The target is a thiamine diphosphokinase from Mesoaciditogaceae: MRSVIFAGGDYDEDDFYRNVVRRFDLKIAADSGANFLERIGVIPDVLIGDMDSIEENTFDSCKTNGAEIIKLPVEKDEIDTELALSEAEKRGSDVTFVAGAFGNRLDQTFGVFRLMERFKGSVLFNERLYAFVINAPLILESNPGELWSIIPLKKDVREVSLHGFKYELERKIMEYLRPYGISNESTGYEVSIDPGDGTLLIFRYHSGLFKWVDELSIKLKRKR

The starting design is a 64-residue helical minibinder: MTKKQEFSALVKKYKNNPKFYPFVVQLGKLFEAKGIDYEEFRNLPDEVQDEFYEEAMALLKALA

The predicted pose of the binder on its target:
């Protein structure tokens, strides 16, 4: 089962989300993410959060159209996203995608990246990029010339190997505080990323084609 | 212009760049390395805040 969460961050291209939402079995709105779904004419299956930033007409529309309402006292925005990720797992989600994870508040955006450590079967995305975390070797599809950033999440990562990129590594150290992994570029149709025994955060600037939803759903499927 | 104002202007210029969210992650690491809590940062002495903004701006320019 594939899930998508609509969080309270930024949404720039409505039609992108109208099209991508059809690829998911379970739709969860986290708090003000429901306002965006109302704007694009999509009813979530679940609405979760403290409801303090949801417009009254949006809340009424969700309730009238049969959305399950999970109202909780929530003090921080990453808590809403965290609760939505936990709810997706509880409902048997194998892989969960998060839209609206990125916003103007840098501290809130950084907080969402911290959640990725705890929810390794999850993918953050918008119209231009996706991001996720790995701790085991992975081979991914690319188009030549696509932009990739591959950076340590928690600490220095030893024995990193990167292949299929303009800047390749063979069993090298990536230092946690150095931005060396930012702005790499694929050279062909596949990239190979081996994090050694560490954890890497991966960014891909995608073309907007939705094939990566299917690819990542297979490759990042949560093991139970 | 203050270091905070210089930094804010630079972020505004850079926010649409594909490297922006990788930069946000690196900025969070800089806070962590200095032992600075996000919520407590504004309570630090002005010279400590200015030093952080200088390092943050250097990081952002290195990514450009």
């Amino acid at each position: 089962m594939r899930s998508v969460i609509f969080a309270g961050g930024d949404y720039d291209e409505d039609d992108f989300y109208r099209n991508v939402v059809r690829r998911f079995d379970l739709k969860i709105a986290a708090d003000s993410g429901a306002n965006f779904l109302e704007r694009i004419g999509v009813i979530p299956d679940v609405l979760i959060g403290d409801m303090d930033s949801i417009e009254e007409n949006t809340f009424d529309s969700c309730k009238t159209n049969g959305a399950e309402i999970i109202k909780l006292p929530v003090e921080k925005d990453e808590i809403d996203t965290e609760l939505a990720l936990s709810e997706a797992e509880k409902r048997g989600s194998d892989v969960t995608f998060v839209a609206g994870a990125f916003g103007n508040r840098l501290d809130q955006t950084f907080g969402v990246f911290r959640l990725m450590e705890r929810f390794k079967g999850s993918v953050l995305f918008n119209e231009r990029l996706y991001a996720f975390v790995i701790n085991a070797p992975l081979i991914l599809e690319s188009n030549p010339g696509e932009l990739w950033s591959i950076i340590p999440l928690k600490k220095d990562v030893r024995e990193v190997s990167l292949h299929g990129f303009k800047y390749e590594l063979e069993r090298k150290i990536m230092e946690y505080l150095r931005p060396y992994g930012i702005s790499n570029e694929s050279t062909g149709y596949e990239v190979s990323i081996d994090p050694g025994d560490g954890t890497l955060l991966i960014f891909r600037y995608h073309s907007g084609l939705f094939k990566w939803v299917d690819e990542l759903s297979i490759k990042l499927k949560r093991k139970r | 212009m203050t270091k905070k104002q210089e930094f804010s202007a630079l972020v505004k210029k850079y926010k649409n760049n594909p490297k922006f969210y990788p930069f946000v992650v690196q900025l969070g690491k800089l806070f962590e390395a200095k032992g600075i809590d996000y919520e407590e940062f504004r309570n630090l002495p002005d010279e400590v805040q200015d030093e952080f903004y200088e390092e943050a701006m250097a990081l952002l320019k290195a990514l450009a």

The site is largely hydrophobic. The target's helical side presents Leu106, Phe110 and Phe113 alongside the charged Asp107 and Arg114. Its strands contribute Leu147, Ile151, Leu201, Phe203 and Tyr205, and its loops add Phe102 and a stretch from Tyr176 to Ser183. The binder meets this surface mainly with its second helix.

All structures and binding effects here are computed rather than measured, so they may be mistaken. Each round makes a few swaps in the baseline, the best design so far. Residues numbered above 64 belong to the target, and lower numbers are the binder's unless noted.

## Round 1: Positions 16, 22 and 29

With asparagine 16 to lysine, proline 22 to valine and lysine 29 to glutamine applied, predicted binding is enhanced. In the second helix, Lys29 hydrogen bonds to the backbone of Pro152 and Tyr176. The neutral amide of Gln29 bonds to the backbone of Pro152 and Leu153 instead, while resting against Tyr176 and Leu177.

Val22 keeps only Phe203 among proline's partners, and loop position 16 makes no lasting contact either way. Nearby, Lys19 gains a hydrogen bond to Ser183. No swap can take sole credit, and all three enter the baseline.

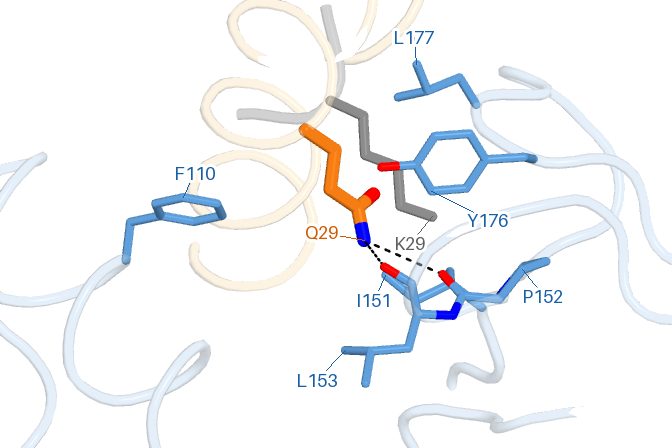
Lysine 29 to glutamine near Pro152, Leu153 and Tyr176, with the old side chain gray, the new one orange and target residues blue. In every panel, a dashed line is a polar contact in that particular model; a bond that most other predictions lack is treated as absent in the text.

## Round 2: Positions 29 and 32

Modelled affinity following glutamine 29 to lysine and glutamate 32 to alanine turns out much lower. Glu32, in the second helix, lies against Phe110 and forms a salt bridge with Arg114. Small, uncharged alanine does neither. Lys29 gives up the bond to Leu153, and the binder shifts, so either loss may matter. The baseline stays.

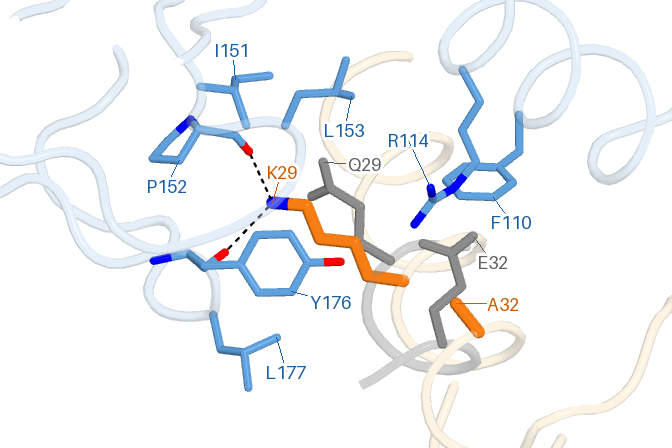
Glutamine 29 to lysine and glutamate 32 to alanine, with the target's Phe110, Arg114 and Leu153.

## Round 3: Positions 15, 26 and 59

With lysine 15 to valine, glutamine 26 to asparagine and leucine 59 to glutamate in place, the binder is expected to bind far worse. It adopts a different pose. Position 15 goes from grazing Asn104 to resting on Phe102, while position 26 remains marginal. In the fourth helix, Glu59 loses leucine's contacts with Leu177 and Pro179, a nonpolar patch that probably suits a charge poorly.

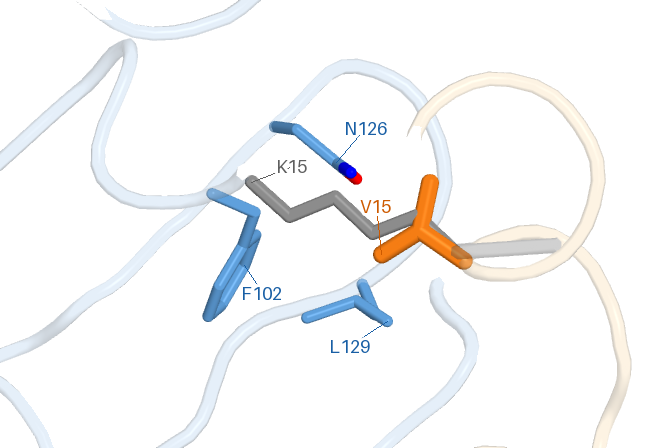
Lysine 15 to valine near the target's Phe102, with the old binder laid onto the new pose.

## Round 4: Positions 26, 32 and 59

With glutamine 26 to tryptophan, glutamate 32 to valine and leucine 59 to valine applied, computed binding is reduced. Where glutamine only skims the target, Trp26 lies against Leu177 and Pro179 and hydrogen bonds to the Leu177 backbone. However, Val32 keeps Phe110 without the salt bridge, Val59 keeps Pro179 without Leu177, and Lys19 loses its bond to Ser183. These losses apparently outweigh the gains.

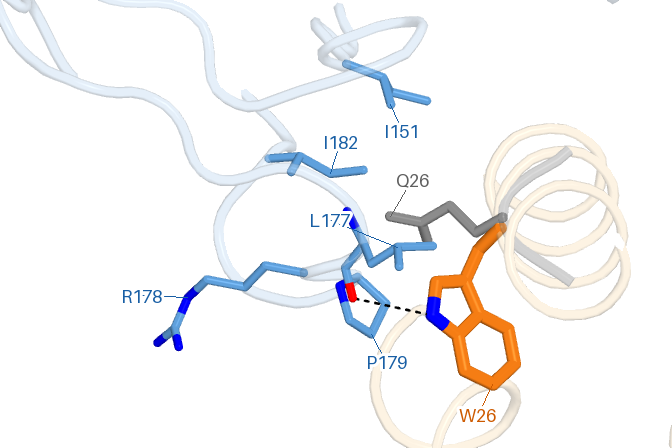
Glutamine 26 to tryptophan beside the target's Leu177 and Pro179.

## Round 5: Positions 16, 21 and 32

Predicted affinity following lysine 16 to glutamate, tyrosine 21 to tryptophan and glutamate 32 to leucine comes out lower. Position 16 still has no stable partner, and the larger ring at 21 adds Gly103 and Leu129 to its Phe102 contact. Leu32 touches Arg114 but cannot pair with its charge, which again suggests that an acid is useful here.

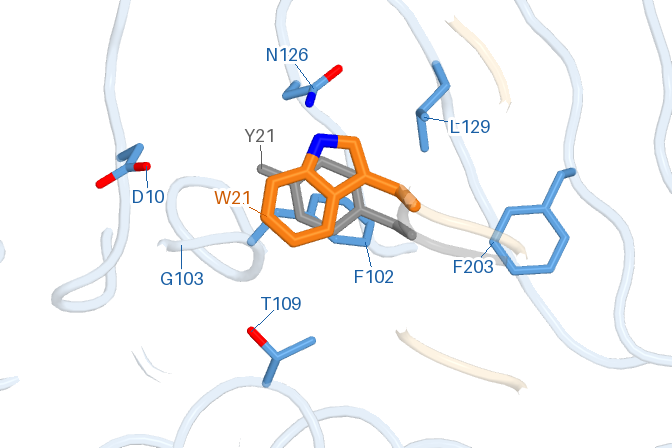
Tyrosine 21 to tryptophan among the target's Phe102, Gly103 and Leu129.

## Round 6: Positions 22, 29 and 41

With valine 22 to proline, glutamine 29 to lysine and phenylalanine 41 to tyrosine in place, the binder is predicted to bind worse. Pro22 recovers Ser149 and Ile182, but Lys29 lets go of Leu153 and Leu177, and the pose moves. Position 41, in the third helix, has no lasting contact with either ring. This partial reversal suggests that Val22, Gln29 or both contribute to the gain in round 1.

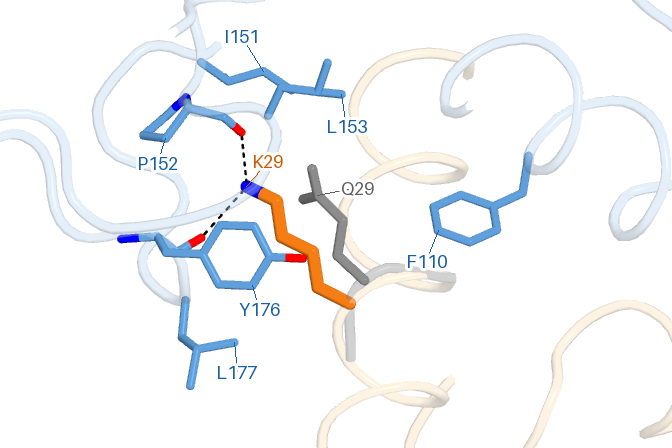
Glutamine 29 to lysine near the target's Pro152, Leu153, Tyr176 and Leu177.

## Round 7: Positions 21 and 26

With tyrosine 21 to proline and glutamine 26 to leucine applied, modelled binding is weakened. Leu26 settles against Pro179 more closely than glutamine sits against that loop, but Pro21 loses Phe102 and only brushes Phe203. The binder shifts, plausibly because the tyrosine ring helps seat the start of the second helix.

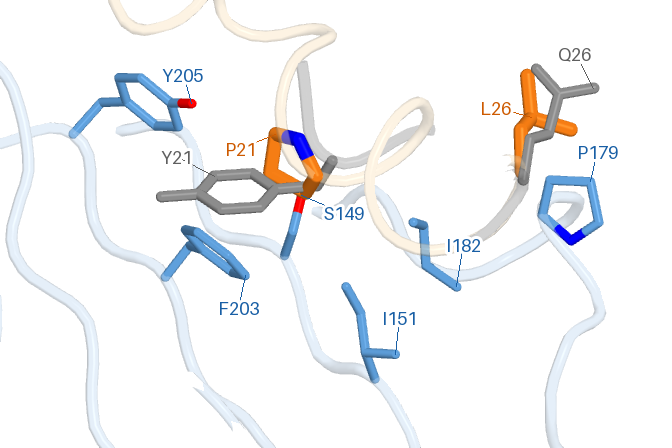
Tyrosine 21 to proline and glutamine 26 to leucine near the target's Pro179 and Phe203, with the old binder laid onto the new pose.

## Round 8: Positions 25, 26 and 29

Computed affinity following valine 25 to alanine, glutamine 26 to glycine and glutamine 29 to histidine turns out far lower. The variant cannot be placed reliably, so its contacts are unknown. In the baseline, Val25 nestles among Phe113, Ile151 and Leu201. Alanine may underfill that space, glycine may loosen the helix, and histidine may miss Gln29's hydrogen bonds.

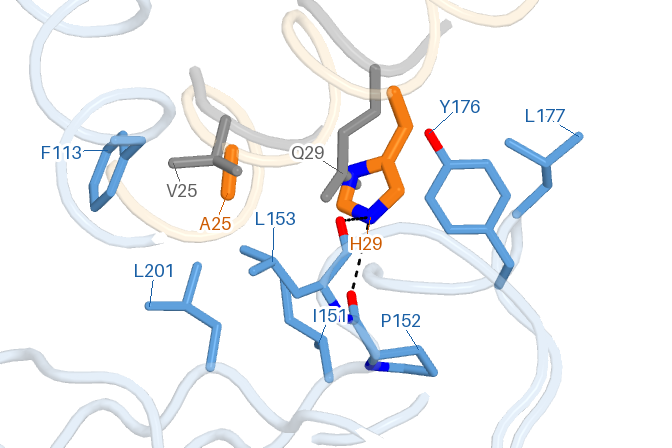
Glutamine 29 to histidine and valine 25 to alanine, with the target's Phe113, Ile151, Leu153 and Leu201.

## Round 9: Positions 32 and 41

With glutamate 32 to aspartate and phenylalanine 41 to leucine in place, the binder is expected to bind better. Aspartate is one carbon shorter and keeps the Arg114 salt bridge while leaving Phe110. Leu41, like phenylalanine, stays off the interface.

Elsewhere, Lys19 gains Leu147 and Ile182 and Phe20 gains Leu106, while Leu59 and Ala62 release Pro179. The shorter acid may let the helix settle more favorably, though Leu41 could also contribute. Both swaps join the baseline.

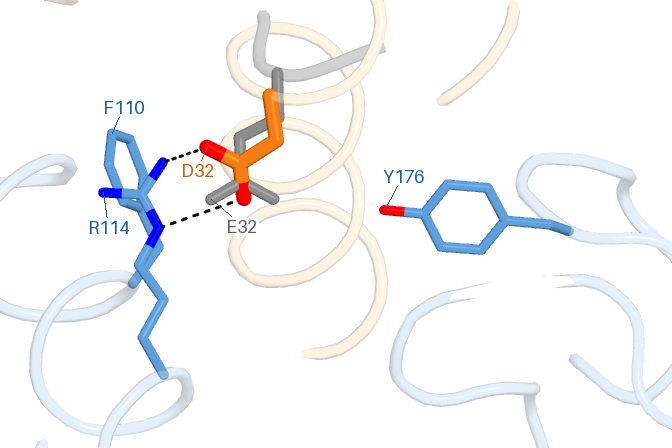
Glutamate 32 to aspartate beside the target's Phe110, Arg114 and Tyr176.

## Round 10: Positions 18 and 30

With proline 18 to valine and leucine 30 to threonine applied, predicted binding is sharply reduced. Val18 firms up a faint contact with Tyr205, and position 30 only grazes Leu177 before and after. However, Lys19 loses its hold on Leu147, Ile182 and Tyr205. Proline's rigidity may shape this loop, and threonine may suit the helix less well than leucine.

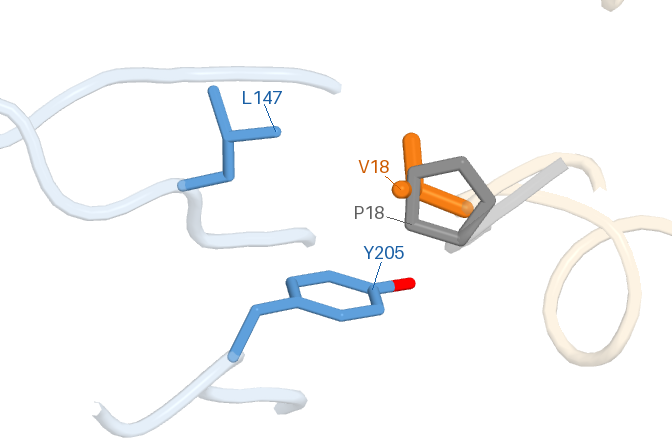
Proline 18 to valine near the target's Leu147 and Tyr205.

## Round 11: Positions 22, 29 and 62

Modelled affinity following valine 22 to methionine, glutamine 29 to arginine and alanine 62 to leucine ends up much lower. No dependable pose emerges. In the baseline, Val22 fits against Ile151, Ile182 and Phe203, Gln29 bonds to the target's backbone, and Ala62 skims Pro179 and Ile182. Every replacement is larger, so crowding is a reasonable guess.

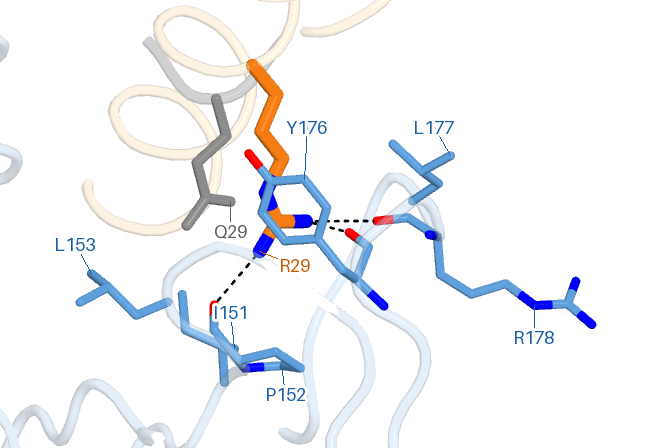
Glutamine 29 to arginine, with the target's Pro152, Leu153, Tyr176 and Arg178.

## Round 12: Positions 32 and 63

With aspartate 32 to glutamate and leucine 63 to glutamate in place, the binder is predicted to bind far worse. Glu32 keeps the salt bridge and regains Phe110, but Lys19 loses Leu147 and Ile182, reversing its gains in round 9. In the fourth helix, Leu63 lightly touches Ile182, whereas Glu63 brings a charge near Pro179, Ile182 and Ser183. That unpaired charge may add to the cost.

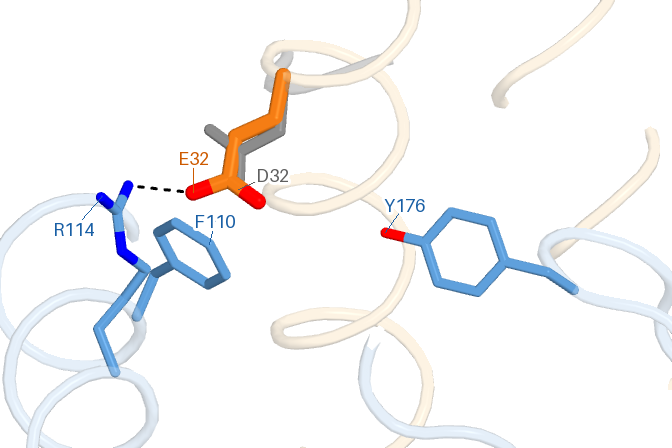
Aspartate 32 to glutamate beside the target's Phe110 and Arg114.

## Round 13: Positions 30 and 38

With leucine 30 to glutamine and tyrosine 38 to asparagine applied, computed binding is greatly reduced. Position 30 still just brushes Leu177. Tyr38 reaches from the third helix to Asp107 and Phe110, and the smaller asparagine holds neither. Leu27 also loses Phe110, and the Gly28 backbone loses its hydrogen bond to Arg114, so the ring may support this whole patch.

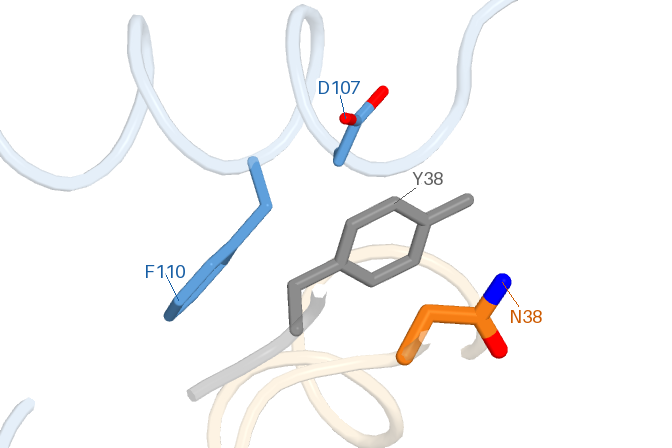
Tyrosine 38 to asparagine near the target's Asp107 and Phe110.

## Round 14: Positions 19 and 28

Predicted affinity following lysine 19 to valine and glycine 28 to valine turns out far lower. Lysine's long chain lies along Leu147, Ile182 and Tyr205, and the residue hydrogen bonds to Ser183, whereas Val19 scarcely reaches Tyr205. Val28 meets Phe110 but loses the backbone bond to Arg114, perhaps because a side chain holds the helix away. Phe20 and Tyr21 lose contacts too.

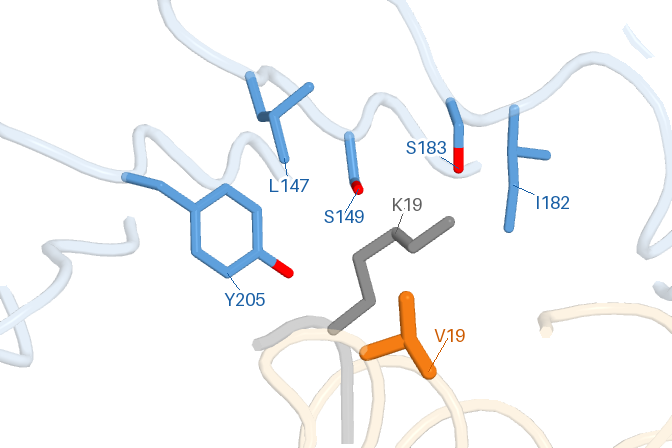
Lysine 19 to valine among the target's Leu147, Ile182, Ser183 and Tyr205.

## Round 15: Positions 30 and 38 again

With leucine 30 to glycine and tyrosine 38 to asparagine in place, the binder is expected to bind much worse. This time Asn38 keeps Asp107, though it still misses Phe110. Gly30 remains marginal at Leu177 and may destabilize the helix. Both rounds with Asn38 also remove Leu30, so the lost ring cannot take all the blame.

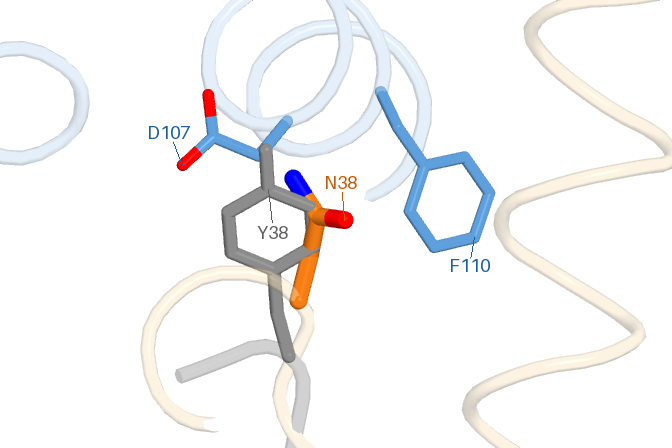
Tyrosine 38 to asparagine, with the target's Asp107 and Phe110.

## Round 16: Positions 19 and 25

With lysine 19 to arginine and valine 25 to arginine applied, modelled binding falls steeply. The pose is too uncertain to read new contacts. Val25 sits against Phe113 and Leu201, where a long, charged side chain probably fits badly. Arg19 preserves lysine's charge but may not reproduce its fit by Ile182 and Ser183.

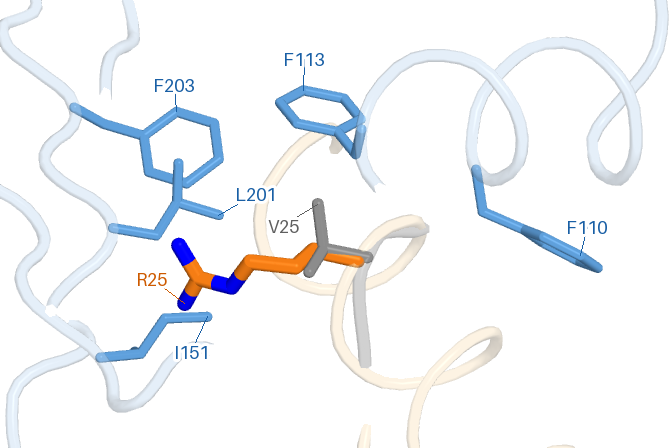
Valine 25 to arginine near the target's Phe113 and Leu201, with the variant laid onto the baseline's pose.

## What the target wants

The best design comes from round 9 and carries Lys16, Val22, Gln29, Asp32 and Leu41. It has a confidently modelled interface and is predicted to bind far better than the start.

Its sequence is: MTKKQEFSALVKKYKKNPKFYVFVVQLGQLFDAKGIDYEELRNLPDEVQDEFYEEAMALLKALA

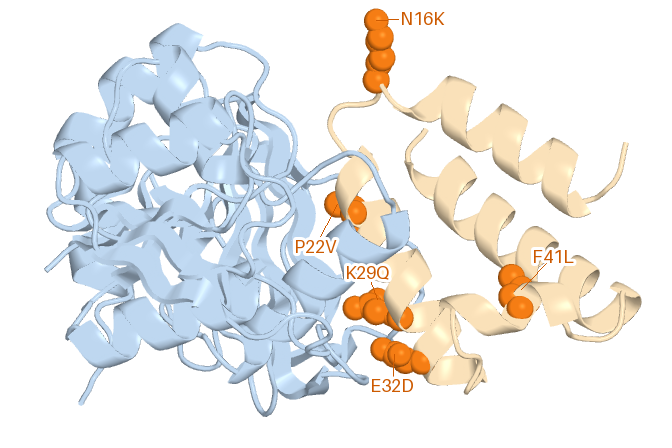
The final complex, with the target pale blue, the binder pale orange and side chains that differ from the start as orange spheres.

The predictions favor a helix with compact hydrophobic residues at its center: Val22 against Ile151, Ile182 and Phe203, and Val25 against Phe113 and Leu201. Around them, Tyr21 meets Phe102, Thr109 and Phe113, while Phe20, Val24, Leu27, Phe31 and Tyr38 cover the patch around Leu106 and Phe110.

The favored polar contacts are an amide at 29 for the backbone of Pro152 and Leu153, a short acid at 32 and a glycine backbone at 28 for Arg114, and a lysine at 19 that both packs and bonds to Ser183.

The predictions disfavor designs that remove the acid at 32, lose the rings at 21 or 38, put long side chains at 22 or 25, or add charges at 59 or 63. They also favor keeping Pro18 and Leu30, despite their faint contacts. Bigger rings at 21 and 26 add contacts without rescuing the designs that carry them. Since every round combines swaps, each of these single-position preferences remains an inference.